The target was LivF, a bacterial high-affinity branched-chain amino acid transport ATP-binding protein.

Target sequence: MRLGISQVPEGRRVFPTLTVAENLMLGGYTRPPAEAAQSLDQVLRMFPRLQERGKQLAGTLSGGEQQMLAIGRSLMAKPKLLLLDEPSLGLAPIIVRDIFRSLRQIREQGMTVLLVEQNARMALKLADRGYVLETGRIALQGSARELLQSPEVQATYLGKESGAQVGAH

Starting minibinder: RAGYVEYDPETGEQRLIFDLNAPPDEPSEFAPRALYRRDEDGNPPVALEFLPNADNVDLRVEDGKLIVTLHQ

Predicted complex (target, then binder):
Amino acid sequence: MRLGISQVPEGRRVFPTLTVAENLMLGGYTRPPAEAAQSLDQVLRMFPRLQERGKQLAGTLSGGEQQMLAIGRSLMAKPKLLLLDEPSLGLAPIIVRDIFRSLRQIREQGMTVLLVEQNARMALKLADRGYVLETGRIALQGSARELLQSPEVQATYLGKESGAQVGAH
Amino acid sequence: RAGYVEYDPETGEQRLIFDLNAPPDEPSEFAPRALYRRDEDGNPPVALEFLPNADNVDLRVEDGKLIVTLHQ
């Protein structure tokens, strides 16, 4: 891909017999070593759980840590666009929050992120814009704020997790 | 074809095109697989943007295709 796009596929694709640091460096293999080393430091600061485990084998990481590592490895190429394929799949909500916190930091450093999700509740709270994609068309689109207040979005994507909570407040 | 890159000869811009009606034939094809999944209740996927510079990327749907345009 010569467009400056890195895609993080679904399913925590890591090299399990390599360390965390080794996995990250593979993402930067096309770059000058000094630039890759600088990016490694930046990526480890974005993911404190990985920073603590730089010499640990990737195969011994939890699923959430493996997802963070897959994202971090894709960042090592310094893309203009980070494309994420359902990063929340199979992860606990607290881990998903950590991932989205890191994505916000990544955006603040000048990177555009596009992600596709089935469970959009957490992502909508952090995104700038969203698009509900029916077969062949956009059913709804707008700012994340507008979508969070949409009755259709609330009924379809938000109410199932905590529908009773709205009434209890 | 589920996903491909296209050039616009008038602007010189590169575009990622994802055909929403044609799921990937192989796991390695360039298209997010979540585009083609529905939740347990049949609800469609949601695409979400974190856009620090809105001039860099445009996203639109045309003729059943999701088109991601990278400017510059």
């Amino acid at each position: 891909m010569r467009l400056g796009i890195s895609q993080v596929p679904e399913g925590r694709r890591v090299f399990p017999t390599l360390t965390v640091a080794e996995n990250l460096m593979l993402g930067g293999y096309t770059r000058p070593p000094a630039e890759a080393a600088q990016s490694l430091d930046q990526v480890l600061r974005m993911f404190p759980r990985l920073q603590e485990r730089g010499k640990q084998l990737a195969g011994t990481l939890s699923g959430g840590e493996q997802q963070m590592l897959a994202i971090g490895r894709s960042l090592m190429a310094k893309p203009k666009l980070l494309l994420l394929d359902e990063p929340s799949l199979g992860l606990a909500p607290i881990i998903v929050r950590d991932i989205f916190r890191s994505l916000r930091q990544i955006r603040e450093q000048g990177m555009t992120v596009l992600l596709v999700e089935q469970n959009a509740r957490m992502a909508l709270k952090l995104a700038d814009r969203g698009y509900v994609l029916e077969t062949g068309r956009i059913a709804l689109q707008g700012s994340a704020r507008e979508l969070l207040q949409s009755p259709e979005v609330q009924a379809t994507y938000l109410g199932k997790e905590s529908g009773a909570q709205v009434g209890a407040h | 074809r589920a996903g491909y890159v296209e050039y616009d000869p008038e602007t010189g811009e590169q575009r990622l095109i994802f055909d929403l009606n044609a799921p990937p034939d192989e796991p390695s094809e360039f298209a997010p697989r979540a585009l083609y999944r529905r939740d347990e209740d049949g609800n469609p996927p949601v695409a979400l943007e974190f856009l620090p510079n809105a001039d860099n990327v445009d996203l639109r749907v045309e003729d059943g295709k999701l088109i991601v345009t990278l400017h510059q």

Every structure and every change in binding described here was a computed prediction, not a measurement.

## Step 1: Arg37 and Phe50

We begin with two binder edits, Arg37 to Met and Phe50 to His, which together were predicted to bind far worse. Arg37 had formed salt bridges with the target's Glu10 and Glu86, while Phe50 had rested against its Val113, Leu115, Leu126 and Ala127. The variant could not be placed reliably, so its contacts were unknown. Losing the charge, or offering polar histidine to a hydrophobic patch, could each have hurt. The starting design remained the template, the best so far and the base for further edits.

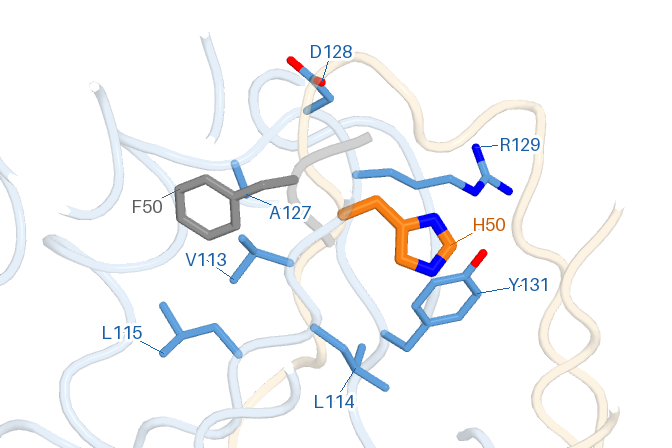
Phe50 to His near target Val113, Leu115 and Ala127, with the old side chain gray, the new one orange and target residues blue. Each close-up shows one of several predicted models, with close polar atoms joined by dashes; the text goes by what most predictions agree on, which may be fewer bonds.

## Step 2: Pro44 and Leu70

Pro44 to Tyr with Leu70 to Tyr ranked lower. The proline had lain against target Leu133 and Glu134, whereas Tyr44 met Gln118, and neighboring binder Pro45 lost its backbone hydrogen bond to Leu133. Position 70 traded the target's hydrophobic Leu3, Ile5 and Leu81 for Lys80. Either disturbance might have been responsible, and neither edit was kept.

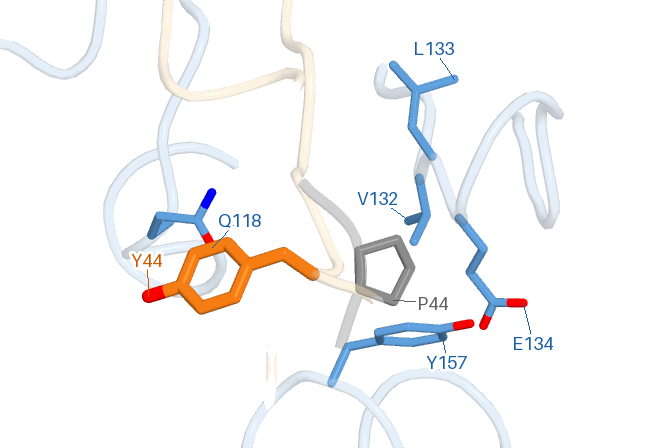
Pro44 to Tyr beside target Gln118, Leu133 and Glu134.

## Step 3: Arg37 and Pro44

Arg37 to Ser and Pro44 to Ile were predicted to weaken binding. The short, neutral serine gave up the salt bridges to target Glu10 and Glu86 and only grazed Gln118. Ile44 took over binder Pro45's backbone bond to target Leu133. Lost charge pairing or a rearranged loop could explain the decline, and the template stood.

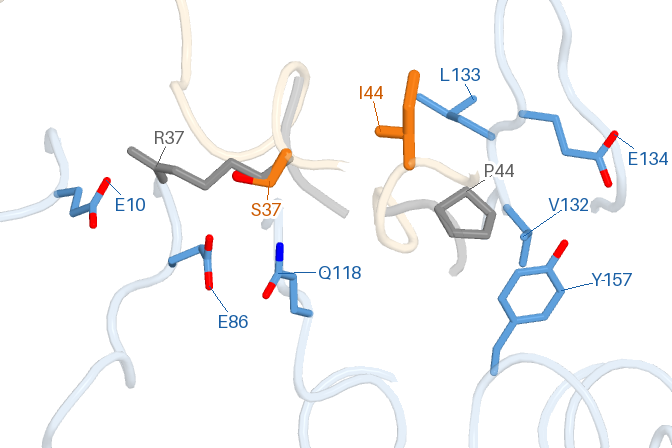
Pro44 to Ile and Arg37 to Ser, with target Glu10, Glu86, Gln118 and Leu133.

## Step 4: Phe30 and Pro45

Next came Phe30 to Tyr and Pro45 to Gly, a pair that ranked worse and was dropped. Either ring at position 30 only brushed the target. Gly45, however, lacked proline's backbone bond to target Leu133, perhaps because glycine loosened the loop leading into the binder's third strand.

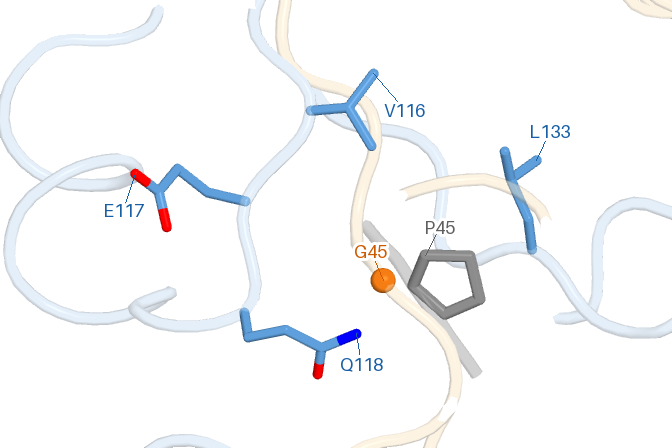
Pro45 to Gly near target Glu117, Gln118 and Leu133.

## Step 5: Arg37 and Pro52

With Arg37 to Thr and Pro52 to Val, the design was predicted to bind better. Thr37 held no steady contact. Pro52 had sat by target Arg107 and Gly110 through Thr112; Val52 still met Arg107, but now nestled against Val113, Leu126 and Ala127 and paired its backbone with Val113.

Notice that this had been binder Phe50's place. The third strand had slid by two residues, so that Phe50 paired with target Leu115, and Leu48 with target Glu117. Valine suits a strand and has the backbone NH that proline lacks, which plausibly favored the new alignment, though the edits were not tested separately. Both entered the template.

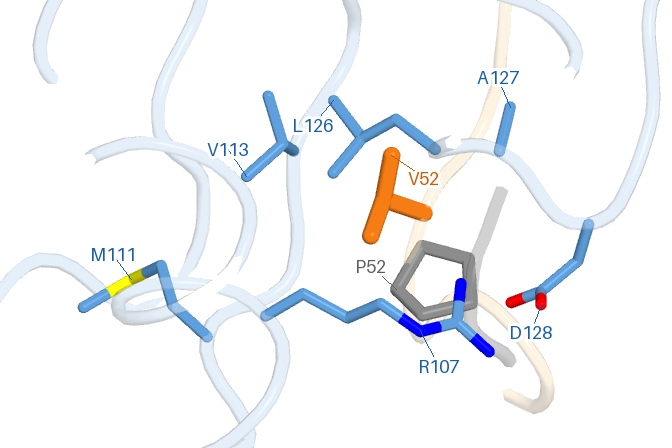
Pro52 to Val, with the old binder laid onto the new pose, near target Arg107, Val113, Leu126 and Ala127.

## Step 6: Ala47 and Leu59

Ala47 to Ser plus Leu59 to Ile was predicted to be tolerated, without gain. Serine preserved alanine's backbone pairing and contact with target Leu133, and isoleucine, like leucine, leaned on target Tyr131. Side chains of similar size apparently did similar jobs, and the template was unchanged.

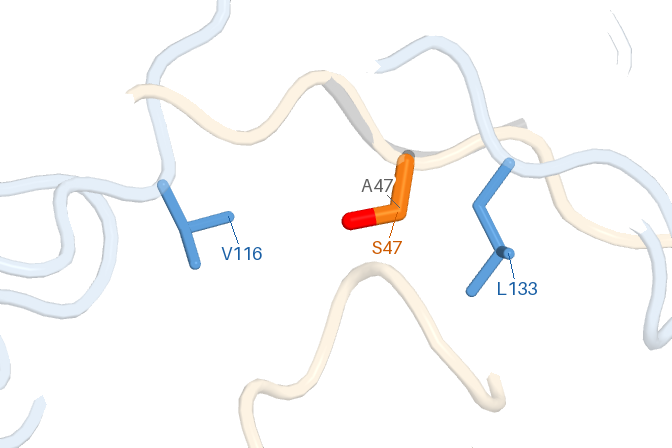
Ala47 to Ser beside target Val116 and Leu133.

## Step 7: Leu48 and Leu59

Combining Leu48 to Ile with Leu59 to Ile gave a design that ranked lower. Position 48 still met target Glu117, Val132 and Tyr157, and position 59 still met Tyr131, so these contacts did not explain the result. Because Ile59 had just been tolerated, Ile48 was the likelier cause, but neither was retained.

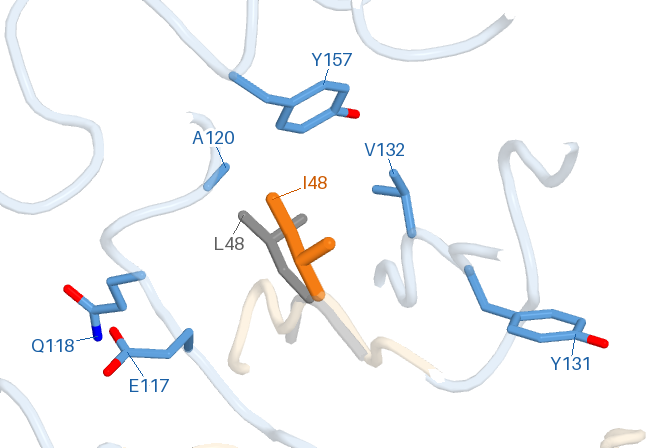
Leu48 to Ile among target Glu117, Val132 and Tyr157.

## Step 8: Ala47

On its own, Ala47 to Tyr was predicted to be damaging and was discarded. The backbone bond to target Leu133 survived, but the close packing against that residue disappeared, as did binder Ala34's contact with target Val116. A site that accepted alanine and serine probably had too little room for a ring.

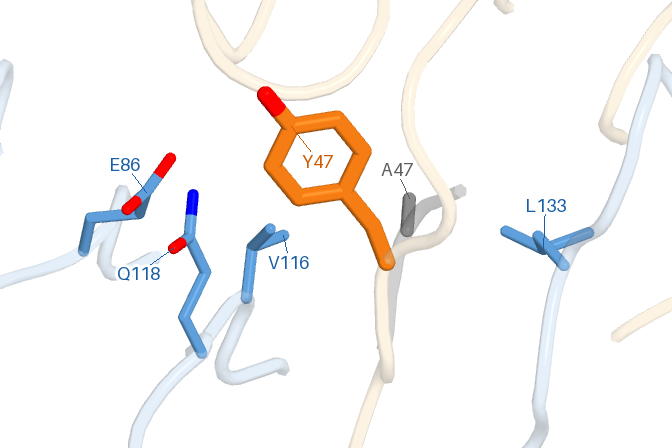
Ala47 to Tyr near target Glu86, Val116, Gln118 and Leu133.

## Step 9: Arg60

Arg60 to Met ranked about level with the template and did not replace it. Both side chains merely skimmed target Ile138, suggesting that charge mattered little at this margin of the interface.

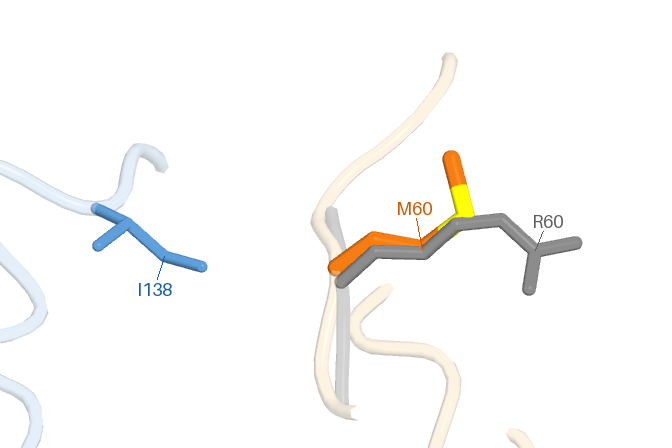
Arg60 to Met beside target Ile138.

## Step 10: Arg33 and Val52

Predicted binding hardly changed with Arg33 to Phe and Val52 to Ile. Arg33 had made a salt bridge to target Glu10 and a backbone hydrogen bond to Asp85. Phenylalanine instead lay against target Leu83, Asp85 and Val116, possibly making up in packing what it lost in polar bonds. Ile52 reproduced valine's contacts. Neither edit went forward.

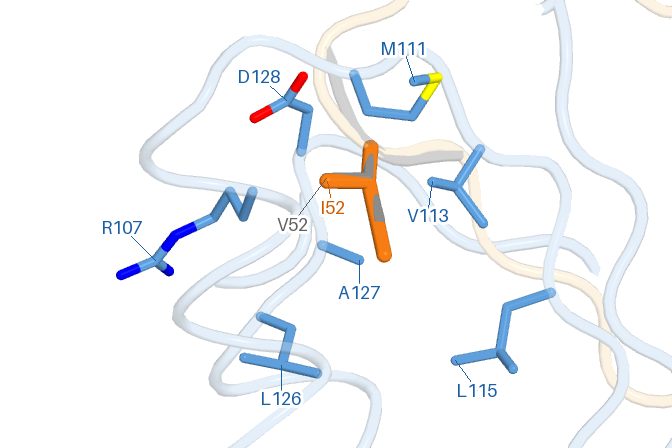
Val52 to Ile among target Arg107, Val113, Leu126 and Ala127.

## Step 11: Gln14

Gln14 to Trp was predicted to be tolerated, but no better. Tryptophan touched target Leu3 just as glutamine had, so its much larger surface found no new partner. The template kept glutamine.

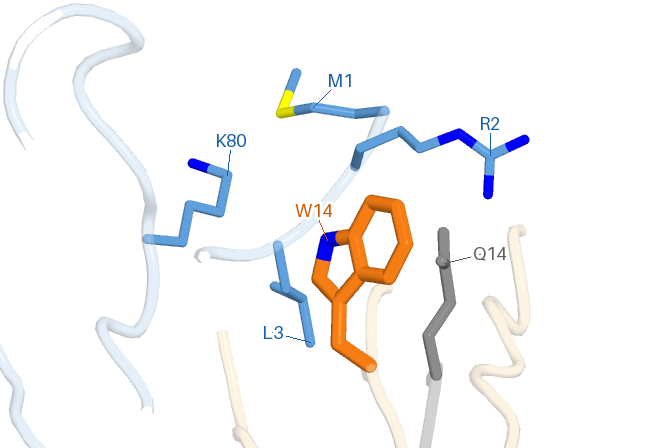
Gln14 to Trp near target Arg2, Leu3 and Lys80.

## Step 12: Arg33 and Leu59

The design carrying Arg33 to Asp and Leu59 to Val was predicted to bind worse and was set aside. Val59 still reached target Tyr131, but Asp33 put a negative charge beside target Glu10, where arginine had made a salt bridge. Recall that neutral phenylalanine had been tolerated here. Repulsion therefore seemed a likelier cause than the missing bridge alone, although Val59 may have contributed.

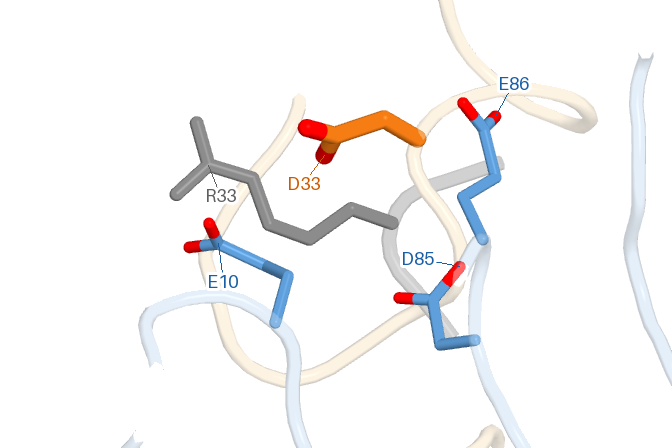
Arg33 to Asp facing target Glu10, Asp85 and Glu86.

## Step 13: Glu29 and Val57

Glu29 to Lys with Val57 to Ile ranked much the same as the template. Both original residues had made only glancing contact. Lys29 gained a backbone hydrogen bond to target Gln7, and Ile57 one to target Arg129, but binder Ala31 lost its own bond to Gln7. Gains and losses may have canceled, and the pair was not adopted.

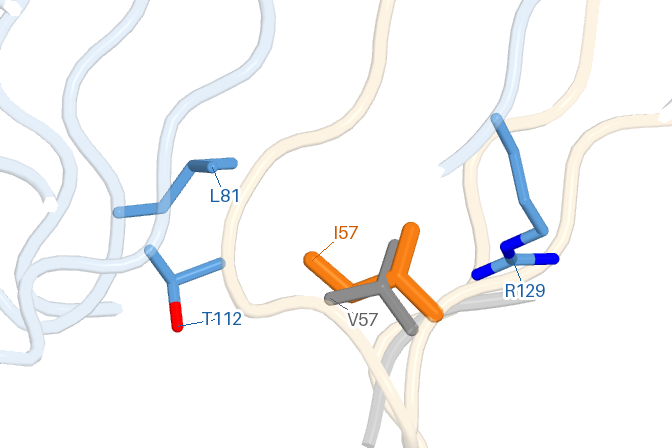
Val57 to Ile near target Leu81, Thr112 and Arg129.

## Step 14: Glu49

The single edit Glu49 to Leu was predicted to strengthen binding. Glutamate had contributed only backbone pairing with target Tyr131. Leucine kept that pairing and added side-chain contact with target Val116 and Tyr131. This face of the strand looked onto a largely hydrophobic surface, which probably suited leucine better than a carboxylate that is costly to bury. Leu49 joined the template.

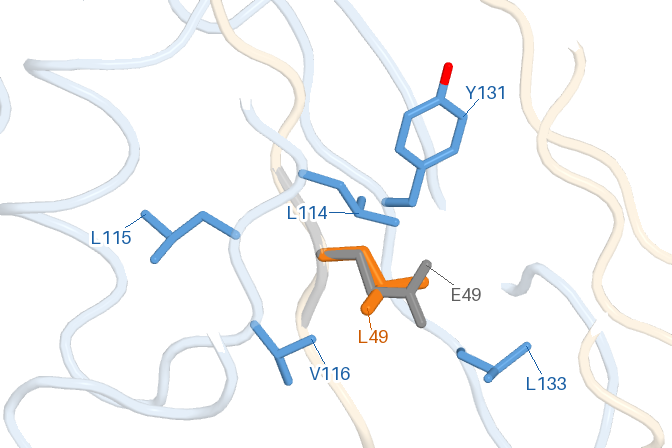
Glu49 to Leu among target Leu114, Val116, Tyr131 and Leu133.

## Step 15: Leu48 and Phe50

Together, Leu48 to Ala and Phe50 to Leu left predicted binding about unchanged. Ala48 lost touch with target Val132 and Tyr157. Leu50 held target Leu115, Ala123 and Leu124 but gave up others, including Ala120 and Ala127. Both backbone pairings survived, and a new salt bridge from binder Arg33 to target Glu86 may have helped offset the smaller side chains. The template stayed as it was.

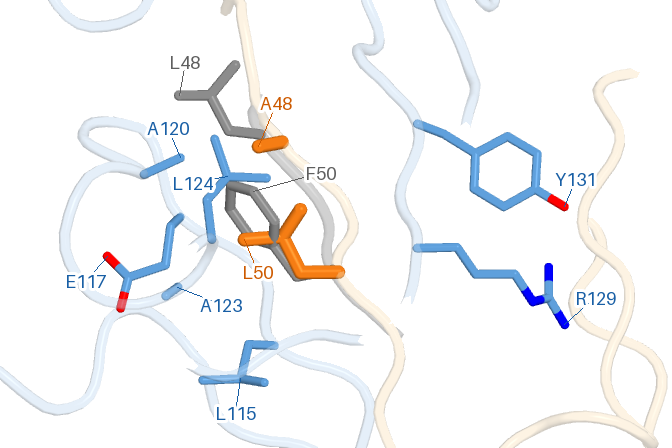
Phe50 to Leu and Leu48 to Ala, with target Leu115, Glu117, Ala123 and Leu124.

## Step 16: Ala34 and Arg60

Ala34 to Phe with Arg60 to Ala was predicted to be advantageous. Ala34 had touched target Glu86 and Val116 and bonded through its backbone to Asp85. Phe34 instead spanned the hydrophobic Val116 and Leu133, while binder Arg33 gained a salt bridge to target Glu86. Position 60 remained at the fringe of target Ile138. The contacts pointed to the new ring as the likelier contributor, without proving it, and both edits were carried forward.

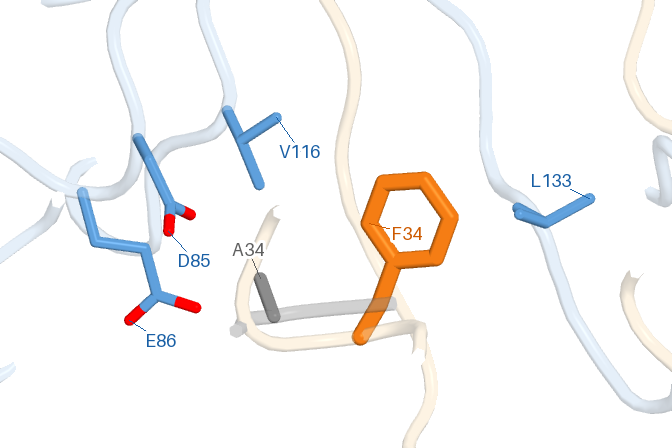
Ala34 to Phe near target Asp85, Glu86, Val116 and Leu133.

## Step 17: Gln14

Gln14 to Phe ranked about the same and was not kept. Like glutamine and tryptophan before it, phenylalanine rested on target Leu3, so this contact seemed indifferent to an aromatic ring.

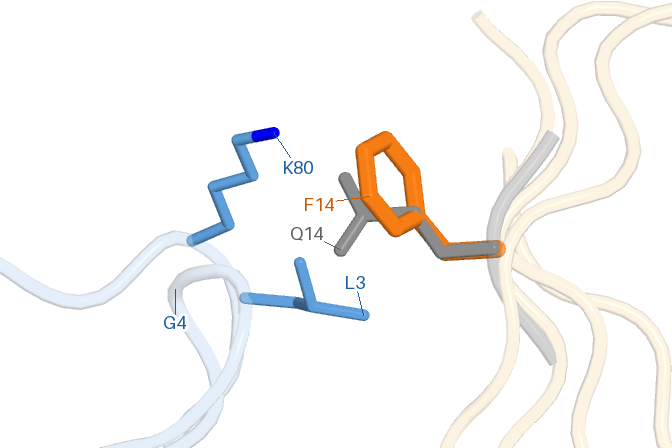
Gln14 to Phe beside target Leu3, Gly4 and Lys80.

## Step 18: Asn53 and Leu66

Asn53 to Arg and Leu66 to Glu were predicted to weaken binding. Asn53 had hydrogen-bonded to the backbone of target Arg107 and Met111, and through its own backbone to Thr112 and Asp128. Arginine stayed in contact but made none of those bonds. Glu66, meanwhile, pressed a charge against hydrophobic target Leu133, which leucine had scarcely reached. Either could have been costly, and both were dropped.

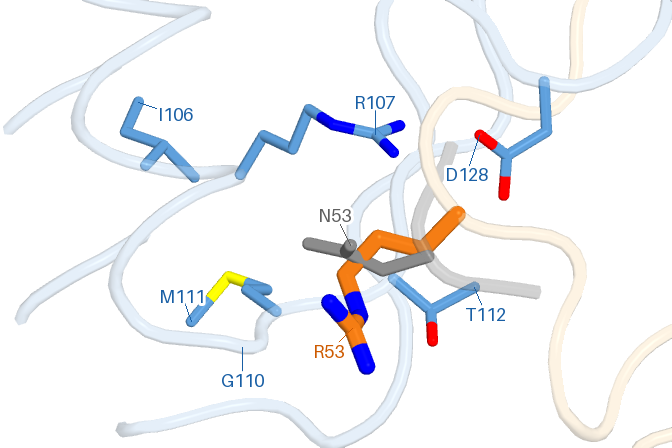
Asn53 to Arg near target Arg107, Met111, Thr112 and Asp128.

## The resulting design

The best design overall came from step 16: RAGYVEYDPETGEQRLIFDLNAPPDEPSEFAPRFLYTRDEDGNPPVALLFLVNADNVDLAVEDGKLIVTLHQ

It carried Ala34 to Phe, Arg37 to Thr, Glu49 to Leu, Pro52 to Val and Arg60 to Ala. It ranked far higher than the start, with a confidently predicted interface.

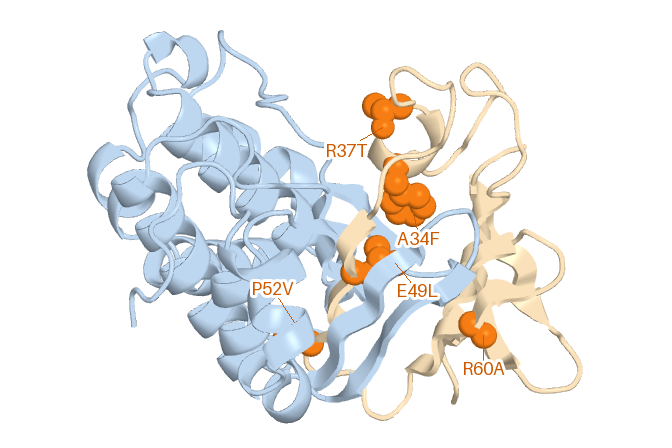
The whole final complex, with the target pale blue, the binder pale orange and side chains that differ from the start as orange spheres.

So what did this target want? The predictions favored a binder strand, residues 47 to 52, paired backbone to backbone with the target and hydrophobic on both faces. That meant a small residue at 47, leucine at 49 and 51, phenylalanine or leucine at 50, and valine or isoleucine at 52, with Asn53 hydrogen-bonding just beyond. In the binder's loop, the preferred design laid Phe34 over target Val116 and Leu133 and set Arg33 against target Glu10 and Glu86, though phenylalanine was tolerated at 33. Binder positions 14 and 60 seemed to matter little.

The predictions argued against a bulky ring at binder position 47 and glutamate at 49. Less certainly, because those edits came in pairs, they disfavored acids at 33 and 66, isoleucine at 48, histidine at 50, proline at 52 and arginine at 53, as well as replacing the prolines at 44 and 45 in the starting pose.